# A nanobody against a PIN domain protein from Dyadobacter

Our target was a PIN domain-containing protein from Dyadobacter.

Target sequence: MSMIYFDTDVLVNFFVEQSREKHELAGRIYENASKKGSVFMSFLVLQELSFVLAKLNMPMSEVRDNVNALALLKPYSYQTGEYYRAVNLAERVGFQHFNDCLHTAISERHCDELITFNKADFSKIQLHTNLKITLL

Starting nanobody, numbered sequentially along the chain: EVQLVESGGGVVQPGGSLRLSCAASGSTFDFNESAWYRQAPGKQRELVALILRSGLAVSADSVKGRFTISRVNAKDTVYLQMNSLRPEDTALYYCYMKYSRGDDEYDYWGQGTLVTVSS

A model of the two together, with the target as the first chain:
């Protein structure tokens, strides 16, 4: 089964209309992937999402409901191998991008594609992986 | 008085399709969460699919890629499109909706609609 790794900022744009264009695009992409059973979820994404939604002043019950719904996808907890791969990527692109490197490392092992709005960071990481990274 | 009314159940052959509907009557609520659960004879009730007010939808592993939940806010109606049906999908299917106001949460359940997949 083809699996798609949704970077945290895609889900943020799904839940919060910061940009109408990004919000609508995130919605379409998630809906299509969900219909195919292709949504891959990691606890790393869920952890980042919880923090960002709270910082954007989403009410606590809404943050809980959104995060708990995604937790039903049985999120993946990364393993030591992905950590060491992320370190390797970070040696190339900088440790300030470590979480994005970790998203990439998890995706390399478990997904066919990573989707993100973060062109700045992932265009750098893209040079050091064979993973298909879709820059929205 | 809020009532959830399911429809669309029935008997279908393996590989067939059904579309379940659930309408909320007696309410103008914008429900935070809507879902379909099912219970087969001798088994515990299990989540089939869930959709949030935001449009985020999640399906159980057993139906992933075959069943799709959707919502029409203007009609307070939730659908379950069931494709590639198998005998193990035979169950009583229940509609569920949750409404939250402040710290209070209210759960609503339908009476269920029977889906039988058999040749």
């Amino acid at each position: 089964m083809s699996m798609i790794y949704f970077d945290t900022d895609v889900l943020v744009n799904f839940f919060v209309e910061q940009s109408r264009e990004k919000h609508e695009l995130a919605g379409r992409i998630y809906e299509n992937a969900s219909k195919k059973g292709s949504v891959f979820m990691s606890f790393l994404v869920l952890q980042e999402l919880s923090f960002v939604l709270a910082k954007l002043n989403m009410p606590m019950s809404e943050v809980r409901d959104n995060v708990n719904a995604l937790a039903l996808l049985k999120p993946y907890s990364y393993q030591t191998g992905e950590y060491y791969r992320a370190v390797n990527l970070a040696e190339r692109v900088g440790f300030q991008h470590f979480n994005d490197c970790l998203h990439t490392a998890i995706s390399e092992r478990h997904c066919d594609e990573l989707i993100t709005f973060n062109k700045a960071d992932f265009s750098k990481i893209q040079l050091h992986t064979n993973l298909k990274i879709t820059l929205l | 008085e809020v009532q959830l009314v399911e429809s669309g159940g029935g008997v279908v052959q393996p590989g067939g399709s059904l579309r379940l509907s659930c309408a909320a009557s007696g309410s103008t609520f914008d429900f935070n969460e809507s879902a379909w659960y099912r219970q087969a004879p001798g088994k515990q009730r299990e989540l089939v699919a869930l959709i949030l007010r935001s449009g985020l939808a999640v399906s159980a592993d057993s139906v992933k890629g075959r069943f799709t939940i959707s919502r029409v806010n203007a009609k307070d109606t939730v659908y379950l499109q069931m494709n590639s049906l198998r005998p193990e999908d035979t169950a009583l299917y229940y509609c569920y909706m949750k409404y939250s106001r402040g710290d209070d949460e209210y759960d609503y359940w339908g009476q269920g609609t029977l889906v039988t997949v058999s040749s």

Every structure and every change in binding here was computed, not measured.

## CDR2 and CDR3

We began with L50P+E105L. The binder's L50, in CDR2, only grazed the target's A69 and L72. Its E105, in CDR3, formed a salt bridge with the target's R64 but also sat near the like-charged D65.

Think of this pair as a predicted upgrade to binding; it became our working design. P50 settled against L72, while L105 made no lasting contact. Elsewhere, the binder's L52 gained contact with the target's D65, R53 formed a salt bridge with E62, and S54 hydrogen-bonded to N66, although A57 lost a backbone hydrogen bond to the target's S34. CDR2 may have seated better, but we could not credit either mutation alone.

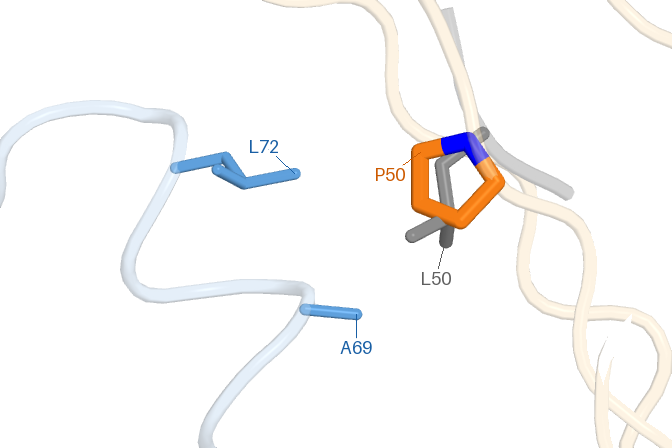
L50P beside the target's A69 and L72, with the old side chain gray, the new one orange and target residues blue. Throughout, dashed lines are the polar contacts of just the one model drawn; only those that persist from model to model count as bonds in the text.

Next came L56Q. This CDR2 leucine lay against the target's F14, F15, Y30, N66 and L70. Predicted affinity went sharply down, and we kept the leucine. The complex could no longer be modelled reliably, so there were no new contacts to read. A polar amide probably suited this largely aromatic, hydrophobic pocket poorly.

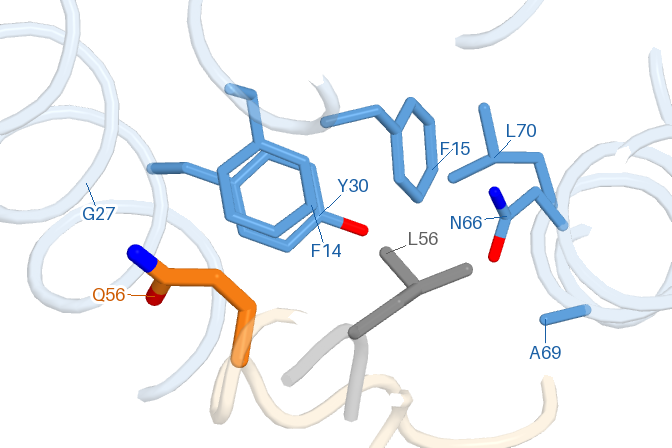
L56Q among the target's F14, F15, Y30, N66 and L70.

## CDR1

In round three we looked at N32R, where the asparagine had no persistent contact with the target. With that mutation, affinity was expected to increase, and R32 joined the working design. The arginine hydrogen-bonded to the target's S61 and formed a salt bridge with D65, while the binder's K98 was no longer close to the like-charged R64. A long, positive side chain apparently reached an acidic spot that asparagine had left unused.

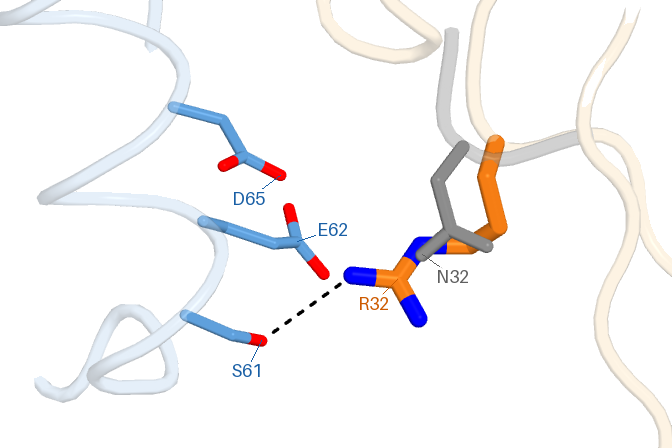
N32R with the target's S61, E62 and D65.

Two positions along, we tried S34Q, at a binder serine that made no regular contact. The nanobody appeared, in the model, to bind just as tightly, so the serine stayed. Glutamine found no partner on the target either, which likely explained the indifference.

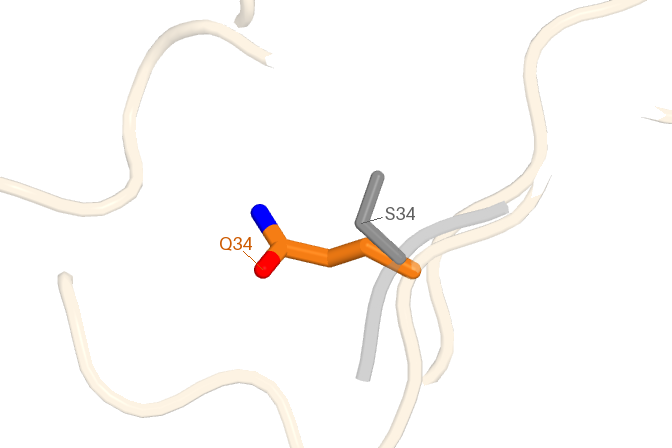
S34Q on the binder, with no target residue near enough to draw.

Then came D30S, at a binder aspartate that also had no stable partner across the interface. Think of it as a neutral mutation for predicted binding, and one we did not carry forward. Serine stayed out of contact too, so the lost charge seemed to matter little there.

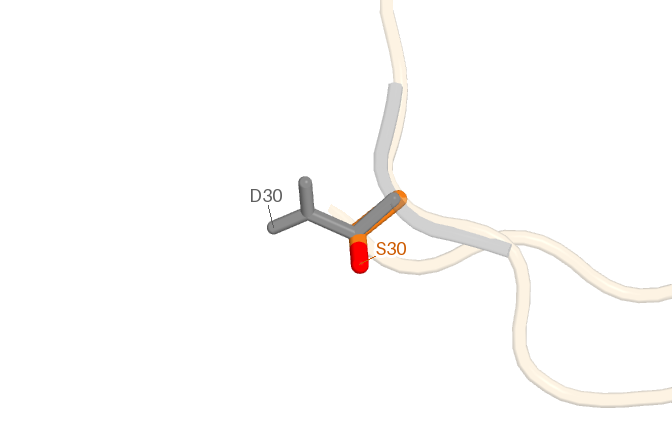
D30S on the binder, with no target residue within drawing range.

## CDR2 along the target's helices

Round six combined L52V+K98R. The binder's L52 rested on the target's D65, N66 and A69, while K98, in CDR3, by then had no consistent contact. Predicted affinity came out flat, and the working design was unchanged. V52 kept only D65, R98 engaged nothing, and the binder's L56 traded N66 for A69. The smaller valine seemed tolerable, at least in this company.

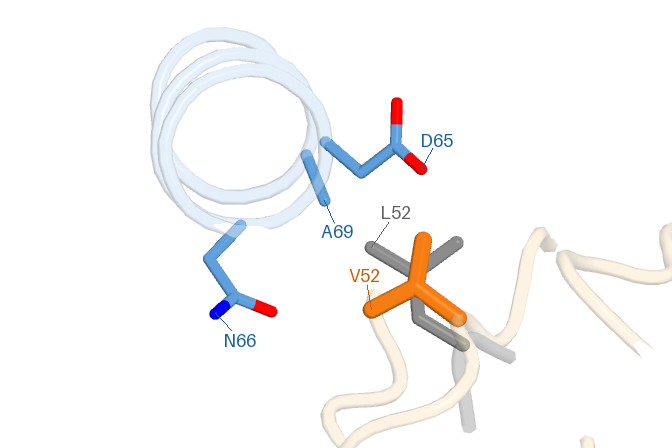
L52V next to the target's D65, N66 and A69.

We moved on to R53K+V58M. The binder's R53 leaned on the target's E62 and formed a salt bridge with it, and V58 sat against A69, L72 and L73. With both mutations, affinity was expected to fall steeply, and we took neither.

K53 kept the salt bridge but lost the packing. M58 kept valine's partners and added L70, while the binder's P50 came away from L72. The longer methionine may have displaced the loop, though these modest contact changes did not really explain so large a drop.

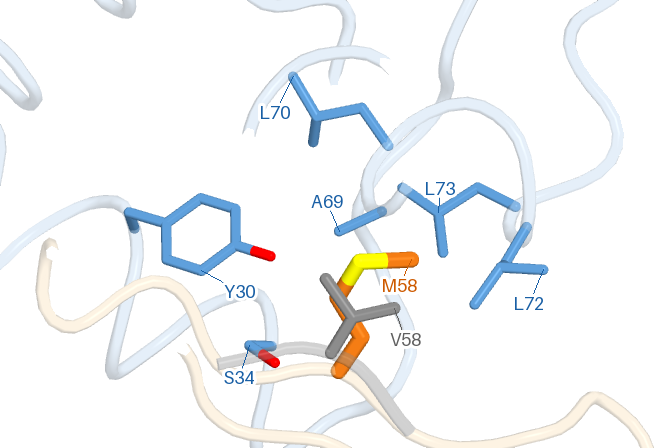
V58M with the target's A69, L70, L72 and L73.

After that came P50V+S54Q. The binder's P50 touched the target's L72, and S54 touched F15 while hydrogen-bonding to N66. The model had this variant binding less tightly, so we set it aside.

V50 contacted A69 instead of L72, and Q54 stayed on F15 but moved its hydrogen bond to E62. The binder's R32 and L52 picked up E62 and F15 respectively, but L52 lost D65, L56 lost N66, and V58 lost A69. Its K98 also returned near the target's R64. Perhaps the loop had shifted into a poorer fit, with either mutation a possible cause.

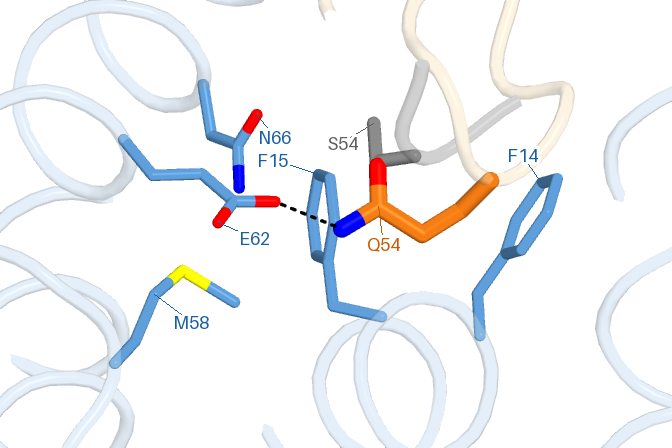
S54Q near the target's F15, E62 and N66.

Round nine paired L52V+V58S, replacing the leucine over the target's D65, N66 and A69 and the valine over A69, L72 and L73. Think of this as a major predicted downgrade, which we left behind. No trustworthy binding arrangement emerged. Since L52V had been tolerated earlier, suspicion fell on V58S, which offered a small hydroxyl group to a hydrophobic patch.

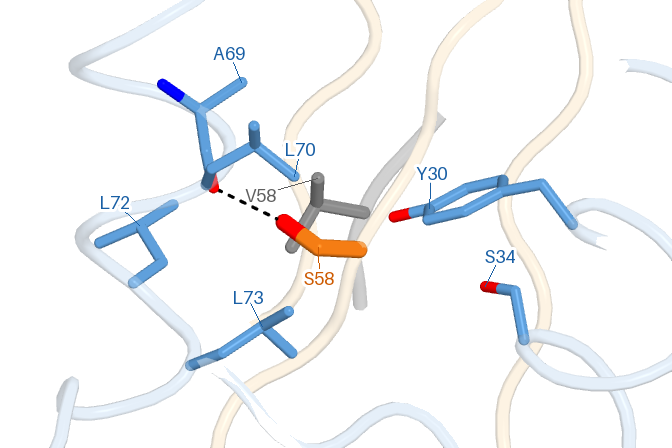
V58S facing the target's A69, L70, L72 and L73.

We then turned to L52K+G55M. The binder's L52 still covered the target's D65, N66 and A69, and G55 just brushed F14. Computed affinity dropped heavily, and the working design stood. The model could not place this nanobody with confidence. Lysine might have been too long and charged for the space despite the nearby D65, or the loop might have needed glycine's small size and backbone freedom.

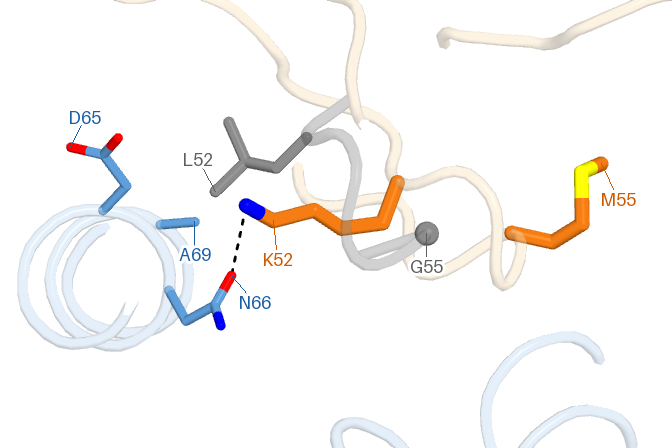
L52K+G55M, with the target's D65, N66 and A69 drawn.

## The acidic patch and the hydrophobic surface

Our next round was R32K+L56R. The binder's R32 held the target's S61 and D65, and L56 occupied the pocket of F14, F15, Y30, N66 and L70. With these replaced, affinity was predicted to decrease greatly, and both original residues stayed. There was no dependable structure to inspect. Lysine at least preserved the charge at 32, so burying a charge at 56 looked the likelier problem, in keeping with L56Q.

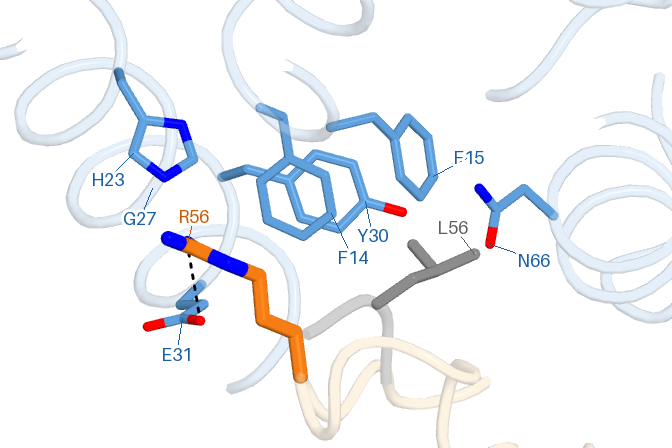
L56R among the target's F14, F15, Y30 and N66.

In R32Y+P50S, we exchanged the arginine bound to the target's S61 and D65 and the proline resting on L72. The nanobody appeared to bind far less tightly in the prediction, so neither mutation was kept. Its position on the target became uncertain. Tyrosine could not form the salt bridge, and serine offered L72 little nonpolar surface; either loss could have contributed.

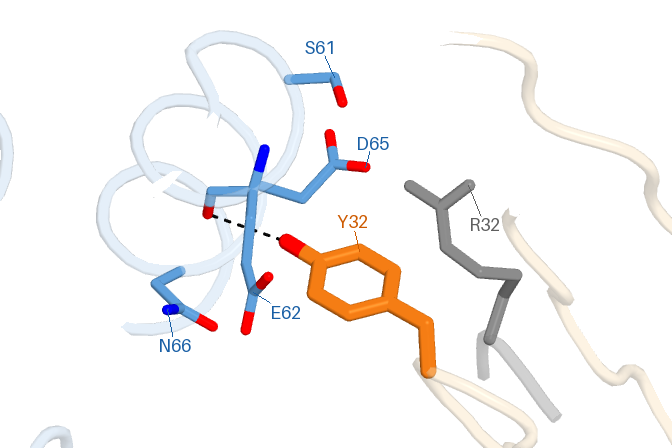
R32Y with the target's S61, E62, D65 and N66.

Then we took L56V+A57F. The binder's L56 filled its pocket, and neighboring A57 hydrogen-bonded through its backbone to the target's Y30. Think of the combination as a large setback for predicted binding; the working design stayed as it was.

V56 reached only F14 and F15, giving up Y30, N66 and L70. F57 kept the backbone bond and spread over the target's Y30, E31 and S34. That extra surface may not have made up for an underfilled pocket, or the ring may have been a burden itself.

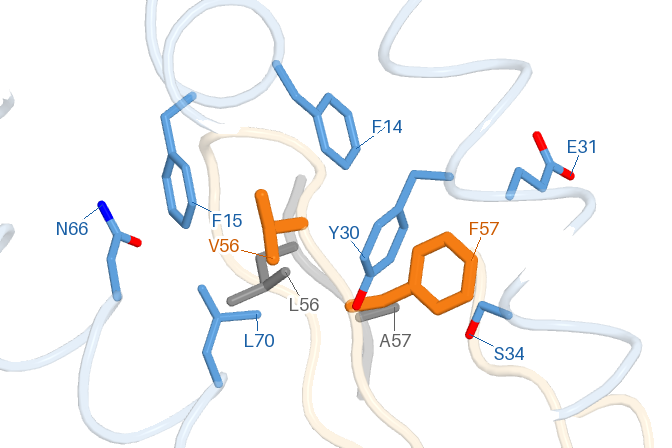
L56V+A57F with the target's F14, F15, Y30, E31, S34 and L70.

Round fourteen was L52Y alone, at the leucine spanning the target's D65, N66 and A69. Modelled affinity was far down, and we declined the mutation. Tyrosine retained only A69. Its rigid ring was probably too bulky for a site that had accepted leucine and valine.

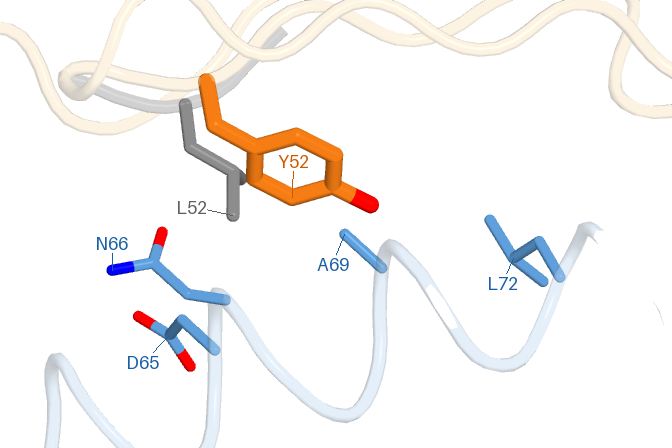
L52Y beside the target's D65, N66, A69 and L72.

We followed with P50L+L52V, restoring the original leucine at 50. The proline had been touching the target's L72, and L52 had been touching D65, N66 and A69. With this pair, affinity was expected to rise, and it became the working design.

L50 now lay against both A69 and L72, and V52 against D65 and A69. The binder's L56 swapped N66 for A69, while V58 let go of A69. Because L52V had been neutral alongside proline and K98R, the two sites may have cooperated, with a smaller residue at 52 making room for leucine at 50. Proline evidently had not been essential.

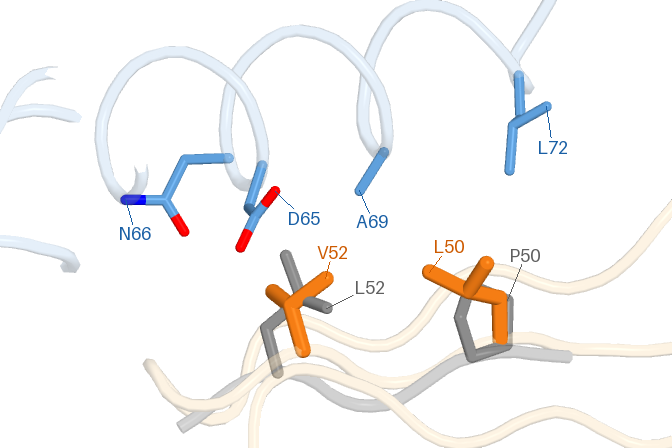
P50L+L52V against the target's D65, N66, A69 and L72.

From there we tried L56H, with the leucine now contacting the target's F14, F15, Y30, A69 and L70. The model suggested much weaker binding, and leucine remained. No convincing complex came out. Histidine, though aromatic, was probably too polar and differently shaped for this pocket.

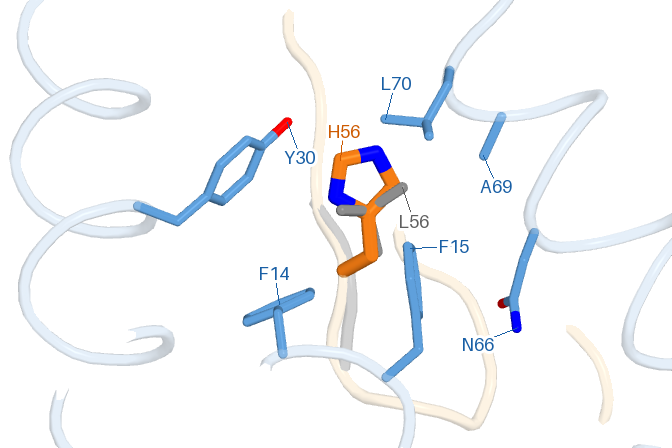
L56H among the target's F14, F15, Y30, A69 and L70.

## The interface as a whole

Our best design overall carried N32R+L52V+E105L relative to the start. It was predicted to bind far better, with a confidently modelled interface.

Final sequence: EVQLVESGGGVVQPGGSLRLSCAASGSTFDFRESAWYRQAPGKQRELVALIVRSGLAVSADSVKGRFTISRVNAKDTVYLQMNSLRPEDTALYYCYMKYSRGDDLYDYWGQGTLVTVSS

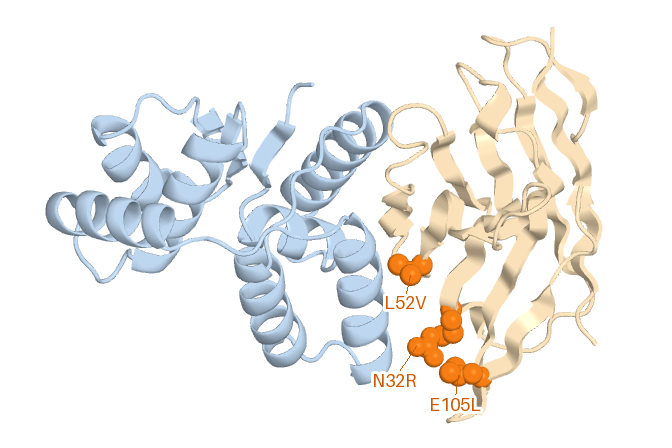
The whole final complex, with the target pale blue, the binder pale orange and side chains that differ from the start as orange spheres.

So what did this target want? The predictions favored a CDR2 that laid aliphatic side chains across its helices. Above all, they favored leucine at binder position 56, against the target's F14, F15, Y30, A69 and L70. The binder's L50 and V58, with framework L47, covered the patch around A69, L72 and L73, and a compact valine at 52 suited having leucine at 50.

Around that core, the predictions favored matched polar partners: the binder's R32 with the target's D65 and S61 backbone, R53 with E62, S54 with N66, and the backbone of A57 with Y30. Framework D61 and K64 met the target's K74 and G37, though we never varied them. The binder's positions 30, 34, 98 and 105 ended without lasting contacts.

The predictions argued most clearly against polar residues at 56 and a bulky ring at 52. From paired mutations, and so less certainly, they also discouraged charging or shortening 56, making 58 longer or polar, replacing G55, and giving up either arginine at 32 or 53.